Substitutions in a minibinder for a DUF1934 protein

The target is the DUF1934 domain-containing protein from Intestinibaculum porci.

Target sequence: MRKKIYYKAVFDYGSHKESLTYEELGDYSFENNFHVVRFTTKDGAMRLQYNEEEVILHHDASHLLFSIVQEIDNDYSSAHGMIPLRTKVEKLSGDDQTLKFIYCLYQGEMLVSHVYIMMRMSDLSEDA

Starting binder sequence: RILPGSLAYRNAPGYSREETRDGDSVTRIERWEWDPSLTEEDFKAIVDADFERESPEALRRLGR

Here is the predicted structure of the unmutated complex.
């Protein structure tokens, strides 16, 4: 189903912060007990899959896995090979209209970033 | 105050903003330095308030 997507991520790296906002047309579906949201930006293809317990975040060729019940070790694909990154979820709440998702990203024992993702999906007018 | 958590970081030291618009497609990147007087809970509250105020419709009406 076509939707208007508002996606915002705020990255806390300690001494400085960044935000990334996308406003795009995209697609929403519900498949295998996951909400699935897809949109393409100038920076690549995005896909978010989420339910009450898990998130799978894809950006182009890279992805991260998340769970509210346990920290997950990920092999993150970079230009220089696989980087072991561990995800820890602080908050996960989402439905067919909104996602609010907060997590920490670790490399070893070092906190790399604290990330806040908010996404809203709005109906479109049925225009031709 | 929570006024405008989004306004707080846009006034922060070292703030920069880049935005690309192509019809309804928008990409926006903001960067700023963290105020060391703020706690992590203060930051979380700012982000939460920012999300409630920065819906696509609200931002378009404000001309941002």
């Amino acid at each position: 189903m076509r939707k208007k997507i508002y996606y915002k991520a705020v990255f806390d790296y300690g001494s400085h912060k960044e935000s990334l906002t996308y406003e795009e047309l995209g697609d929403y579906s519900f498949e295998n007990n996951f909400h699935v949201v897809r949109f393409t930006t100038k920076d690549g293809a995005m896909r978010l899959q989420y339910n009450e317990e898990e998130v799978i975040l894809h950006h182009d060729a890279s992805h991260l896995l998340f769970s509210i019940v346990q920290e997950i070790d990920n092999d993150y694909s970079s230009a220089h090979g696989m980087i072991p990154l561990r995800t820890k979820v602080e908050k996960l709440s989402g439905d067919d209209q909104t996602l609010k998702f907060i997590y920490c990203l670790y490399q070893g024992e070092m906190l790399v970033s604290h990330v806040y993702i908010m996404m809203r999906m709005s109906d479109l007018s049925e225009d031709a | 105050r929570i006024l405008p958590g989004s306004l707080a970081y846009r006034n922060a030291p070292g703030y920069s903003r880049e935005e690309t618009r192509d019809g309804d497609s928008v990409t926006r990147i903001e960067r700023w330095e963290w105020d060391p007087s703020l706690t992590e809970e203060d930051f979380k509250a700012i982000v939460d308030a920012d999300f409630e105020r920065e819906s696509p419709e609200a931002l378009r009406r404000l001309g941002r």

Every structure and outcome here is a computed prediction, and none has been confirmed by experiment.

Q: What do V26→R and W32→D, in the binder's second strand, do to the starting design?

A: The result is a poorer predicted binder, so the start remains the working design. Originally, V26 pairs its backbone with target E23, while W32 pairs with target K17 and covers V10, E18 and S19. The variant cannot be placed reliably. Losing the large ring may matter, but neither substitution is tested alone.

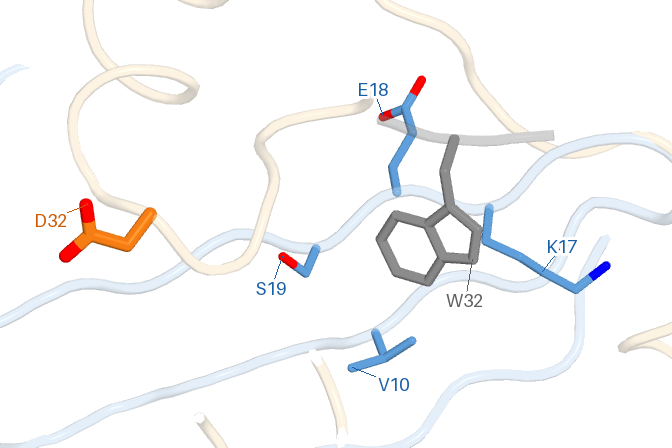
W32→D on the earlier pose near target V10, K17, E18 and S19, with the old side chain gray, the new one orange and target residues blue. In every panel, a dashed line is a polar contact in that particular model; the text counts only contacts that most of the models share.

Q: What about D24→K in a binder loop, with K44→W in the helix?

A: This is a far poorer predicted binder and is dropped. D24 only grazes the target, whereas K44 forms a salt bridge with target E90 and rests against Y116. Tryptophan cannot keep that bridge, though without a trustworthy pose the cause stays open.

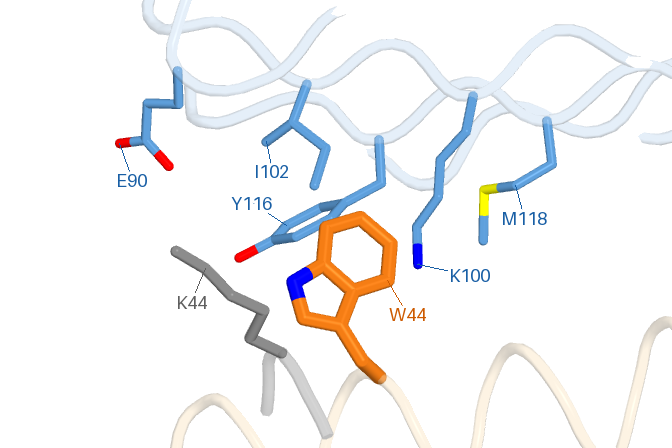
K44→W on the earlier pose, near target E90, K100 and Y116.

Q: How does the binder respond to E30→D in its second strand?

A: It becomes a far poorer predicted binder, with no dependable placement, so E30 stays. The glutamate pairs backbones with target S19 and makes a further hydrogen bond to it. Aspartate keeps the charge but is one carbon shorter and less suited to strands, suggesting that reach or strand stability matters here.

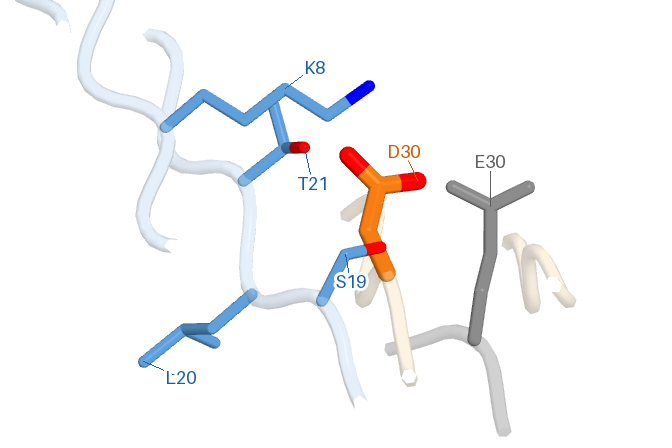
E30→D on the earlier pose, near target K8, S19 and T21.

Q: What follows from S25→I in the second strand and W34→F in the loop after it?

A: The design is a poorer predicted binder and is set aside. S25 hydrogen-bonds to target E24, and W34 pairs with target S15 while lying against K17. The new pose is uncertain, but removing the hydroxyl or shrinking the ring could loosen either end of the paired strand.

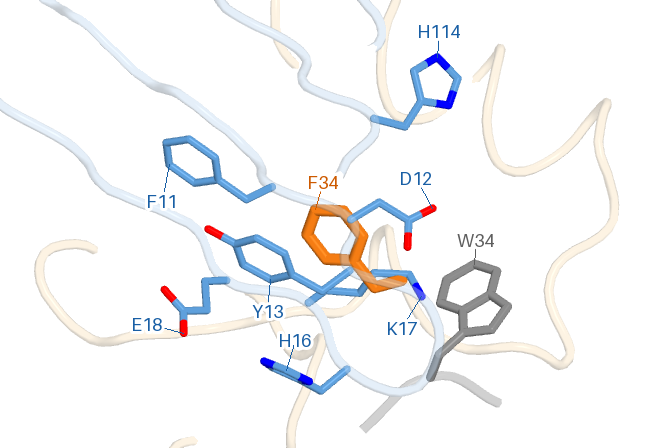
W34→F on the earlier pose, near target D12, H16 and K17.

Q: And the neighboring strand substitutions I29→E and E30→R?

A: They give a poorer predicted binder with an unresolved pose, and neither is kept. I29 hardly meets the target, while E30 bonds to target S19. Arginine would put positive charge near target K8, a possible penalty that cannot be separated from the change at 29.

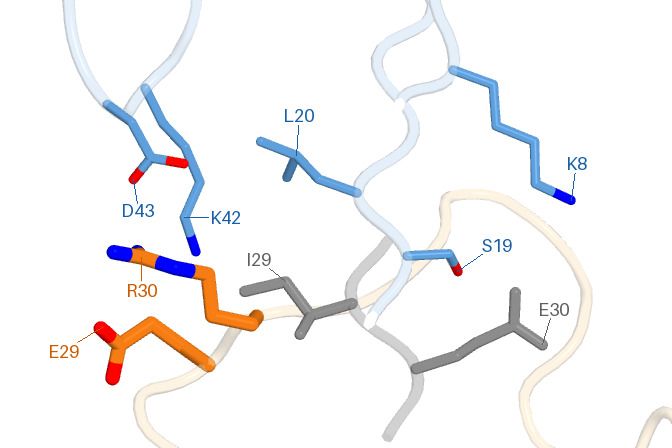
I29→E and E30→R on the earlier pose, near target K8, S19, L20 and K42.

Q: Suppose E30→Y comes with D48→N in the helix?

A: This design is a far poorer predicted binder and is discarded. Tyrosine replaces the carboxylate beside target S19 with a bulky ring, and asparagine removes the charge that pairs with target K100. No reliable complex emerges to show which matters more.

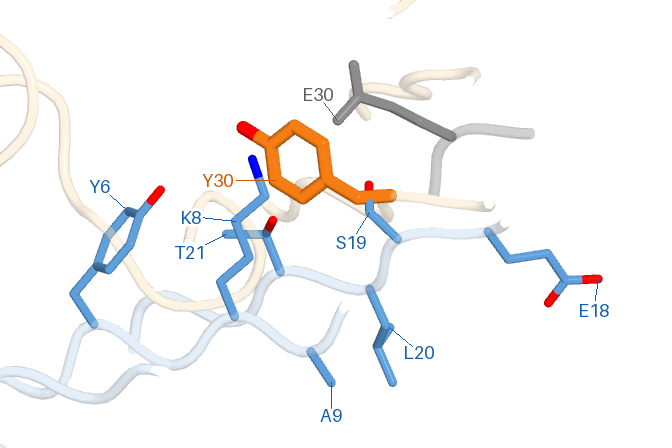
E30→Y on the earlier pose, near target K8, S19 and T21.

Q: What happens with S25→R in the strand and S55→W in the helix?

A: A far poorer predicted binder results, leaving the working design as it is. S25 bonds to target E24, and S55 just brushes target Y6 and R120. Large replacements for two small serines may crowd the interface, although the model cannot settle on a pose.

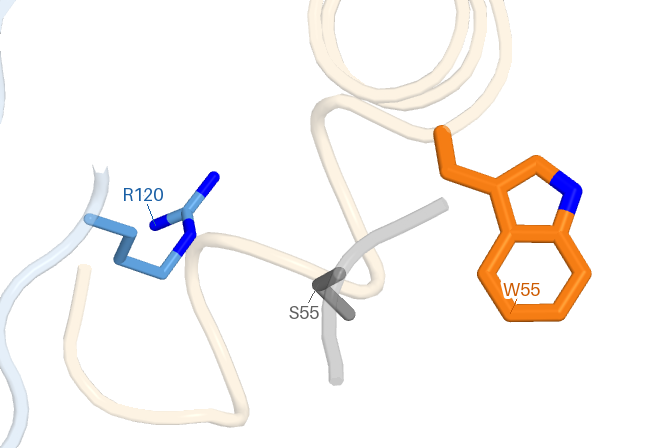
S55→W on the earlier pose, beside target R120.

Q: What comes of T20→V and E33→I in the strands, plus K44→E and F51→Y in the helix?

A: This is a better predicted binder and becomes the working design. The pose shifts, and position 44 exchanges its bridge to target E90 for one to K100, matching its reversed charge. The ring at 51 moves from target M118 and M119 to Y6 and R120. Position 20 still rests on target K42, and 33 stays peripheral. No single substitution can take the credit.

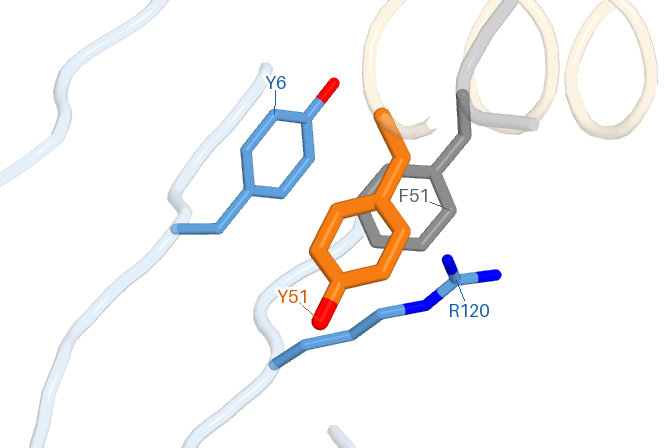
F51→Y with the old binder laid onto the new pose, beside target Y6 and R120.

Q: How do D24→E, V26→F, E30→L and E40→M, spread over loop, strand and helix, fare?

A: They make a far poorer predicted binder with no convincing pose and are dropped. In the working design, E30 forms a salt bridge with target K8, and E40 with target K91 and K100. Nonpolar replacements can make none of these. The earlier sensitivity of position 30 makes it a suspect.

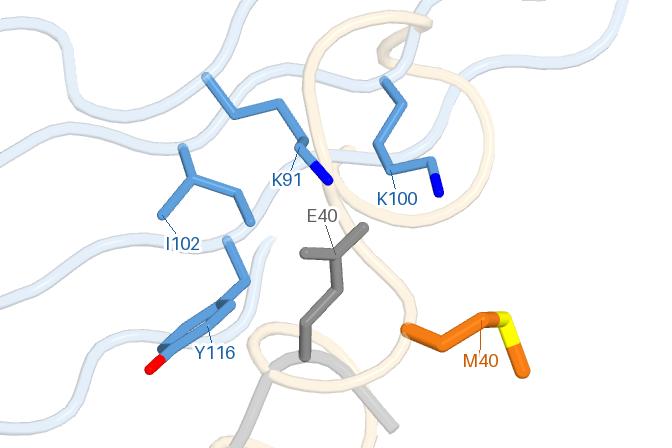
E40→M on the earlier pose, near target K91, K100 and I102.

Q: What about R28→L and E30→A in the strand, with D48→Y and D50→S in the helix?

A: The combination is a far poorer predicted binder and is not kept. All four original residues form salt bridges: R28 with target E23, E30 and D50 with target K8, and D48 with target R120. Stripping out so much complementary charge may be why the binder's placement becomes uncertain.

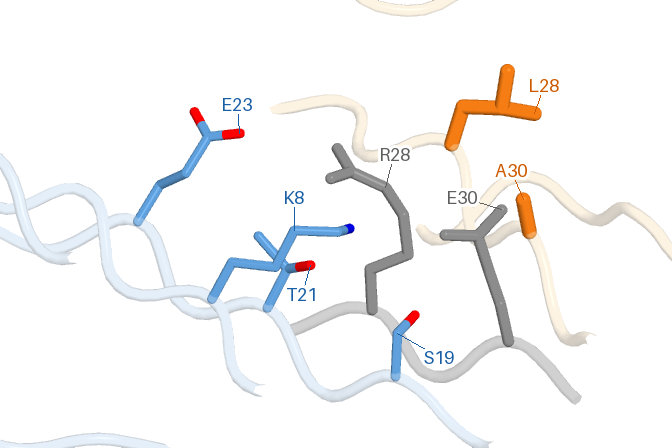
R28→L and E30→A on the earlier pose, near target K8, S19, T21 and E23.

Q: What does the helix substitution E40→L do alone?

A: It yields a comparable predicted binder, and E40 is retained. The bridges to target K91 and K100 disappear, but the pose shifts and leucine settles against target H114, V115 and Y116. Nonpolar packing appears to compensate for the lost charge pairs.

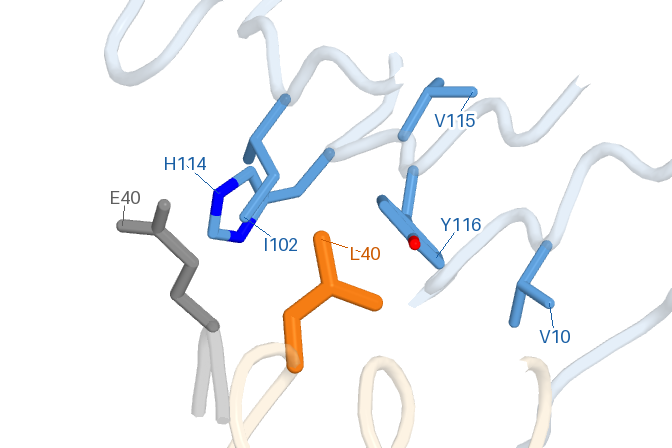
E40→L with the old binder laid onto the new pose, near target H114, V115 and Y116.

Q: And V26→W and W32→F in the strand, L38→A in a loop and F43→L in the helix?

A: This is a poorer predicted binder, so none carries forward. Both strand positions keep their backbone pairing, and W26 adds contact with target T21. However, F32 loses target V10 and S19, A38 has no stable contact, and L43 loses target I117 and M118. Shrinking three side chains together plausibly leaves too little packing.

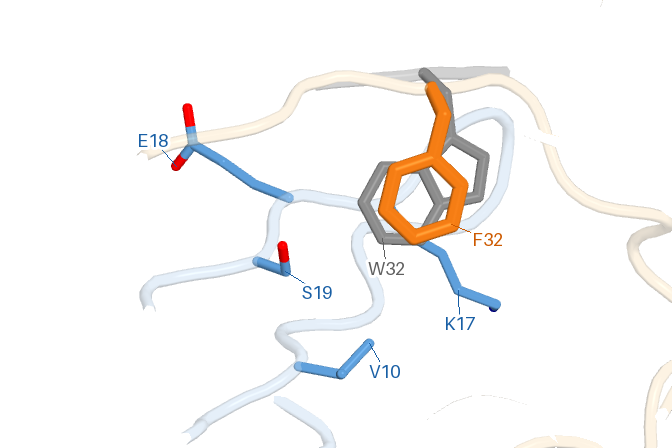
W32→F beside target V10, K17, E18 and S19.

Q: What if the helix takes two aromatic substitutions, E40→Y and D50→F?

A: The design is a far poorer predicted binder, lacks a reliable pose and is dropped. E40 bridges to target K91 and K100, while D50 hydrogen-bonds to target Y6 and bridges to K8. Since leucine is tolerated at 40, losing D50 may be the larger cost, though tyrosine's bulk could also interfere.

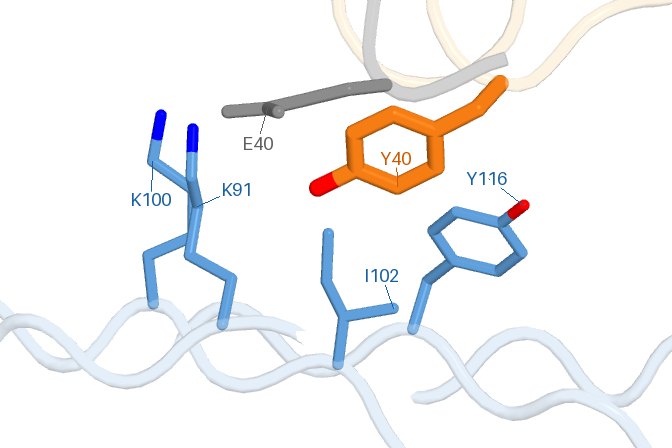
E40→Y on the earlier pose, near target K91, K100 and Y116.

Q: How does F43→K in the helix turn out?

A: It gives a far better predicted binder, which becomes the working design. Phenylalanine lies against target V10, Y116, I117 and M118, whereas lysine forms a salt bridge with target D12. The pose shifts, and binder E44 gains a bridge to target K91 and contact with I102. The new charge pairs and placement seem to outweigh the lost packing, even with binder E40 now near the like-charged target D12.

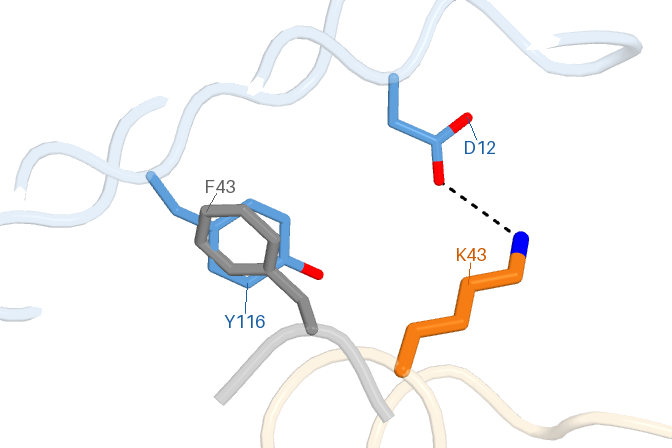
F43→K with the old binder laid onto the new pose, near target D12 and Y116.

Q: What is the effect of R28→S in the second strand?

A: It is about as good a predicted binder, and R28 stays. Serine gives up the salt bridge to target E23 but keeps the backbone bond to T21, suggesting that this side chain's charge is dispensable while the strands remain paired.

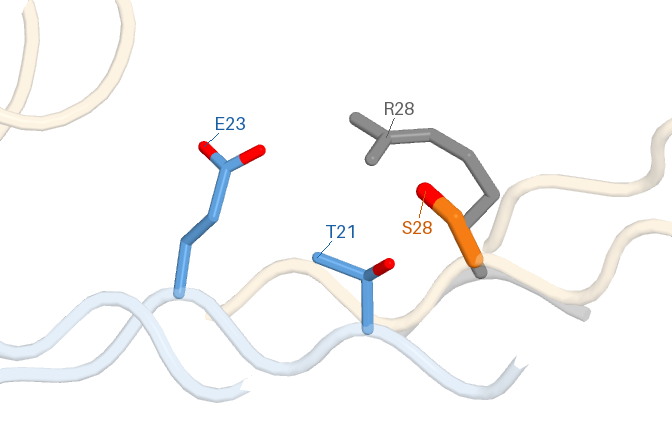
R28→S beside target T21 and E23.

Q: What about I33→T, farther along that strand?

A: This is a similar predicted binder, and the working design keeps I33. Either side chain only skims target S15, which probably explains why added polarity matters little.

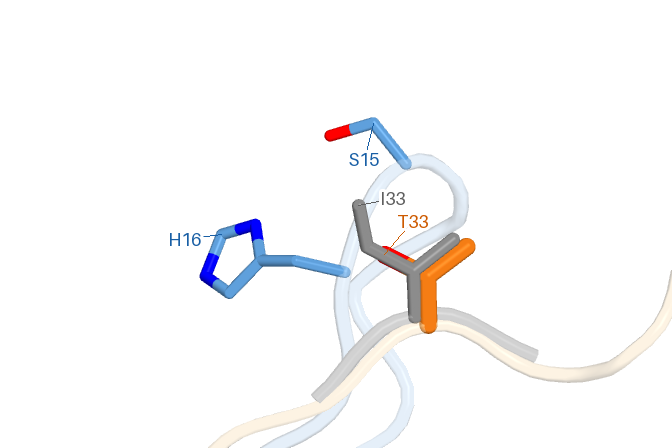
I33→T beside target S15 and H16.

Q: What does V20→E do in the first strand?

A: Predicted binding is essentially unchanged, so V20 remains. Glutamate preserves the contact with target K42 and adds a salt bridge to it. The contacts do not explain the lack of gain, though a bridge can merely repay the cost of taking charges out of water.

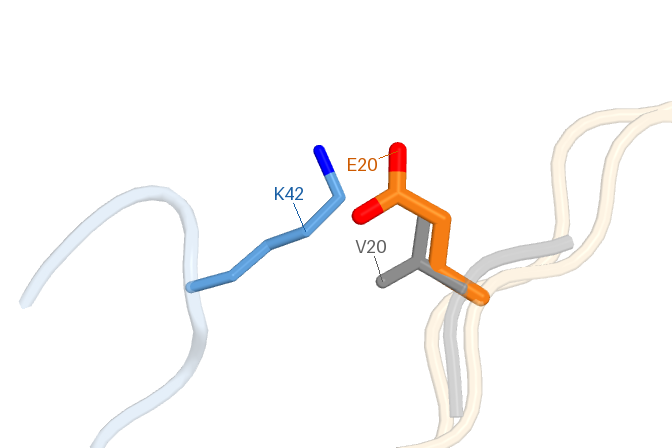
V20→E beside target K42.

Q: How do W32→M in the strand and D48→V in the helix fare together?

A: They produce a better predicted binder, and both enter the working design. M32 keeps backbone pairing and packing with target K17 but loses S19, and V48 gives up the bridge to target K100. Meanwhile, binder W34 gains contact with target D12 and S15 and regains its backbone bond to S15. Slimmer methionine may let W34 settle, but neither substitution is isolated.

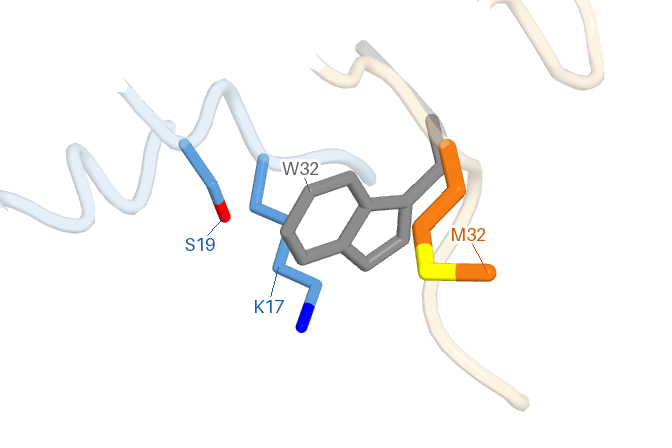
W32→M beside target K17 and S19.

Q: What happens with P4→A in an early loop and E44→L in the helix?

A: The result is a roughly equivalent predicted binder and is not adopted. L44 keeps packing against target I102 and Y116 but loses the bridges to K91 and K100. Binder A4 now reaches target Y76 and S113, and binder I2 meets target L20, D43 and M46. These gains may offset the losses.

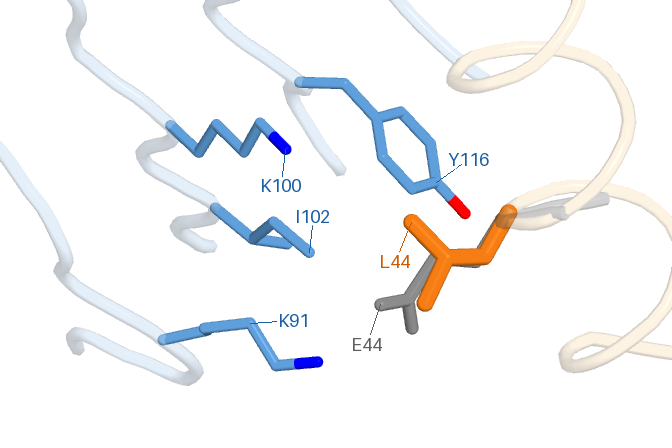
E44→L near target K91, K100, I102 and Y116.

The best design overall carries T20→V, W32→M, E33→I, F43→K, K44→E, D48→V and F51→Y. It is a far better predicted binder than the start, with a confidently modelled interface.

Final binder sequence: RILPGSLAYRNAPGYSREEVRDGDSVTRIERMIWDPSLTEEDKEAIVVADYERESPEALRRLGR

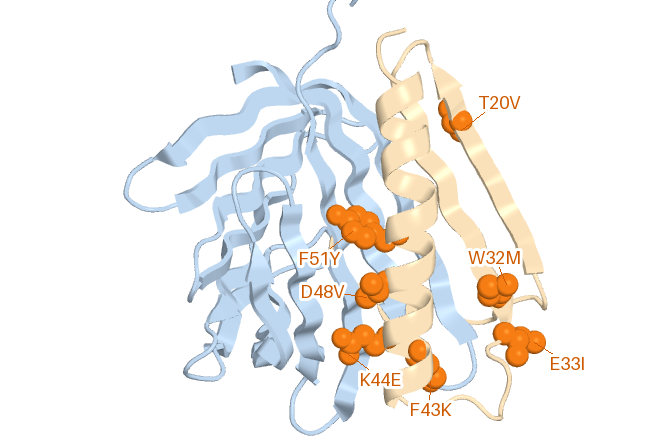
The final complex, with the target pale blue, the binder pale orange and side chains that differ from the start as orange spheres.

Against this target, the predictions favor a binder strand whose positions 26, 28, 30 and 32 pair backbones with target E23, T21, S19 and K17, followed by tryptophan at 34 against target D12 and S15. Glutamate is preferred at 30, where even aspartate is costly. Methionine suits 32, while 20, 28 and 33 each tolerate the single substitution tried.

On the helix, the clearest predicted gain comes from lysine at 43 facing target D12. The favored arrangement also has glutamate at 44 near target K91 and K100, although leucine may serve, along with valine at 47 on target V10 and Y116, and tyrosine at 51 against target Y6, M118 and R120.

The predictions argue against replacing binder E30. Less certainly, because these substitutions come in groups, they disfavor bulky residues at binder 25 and 55, losing D50, and shrinking several packing side chains at once. They reward an added salt bridge at some sites and not at others, so each is best judged with the pose and packing around it.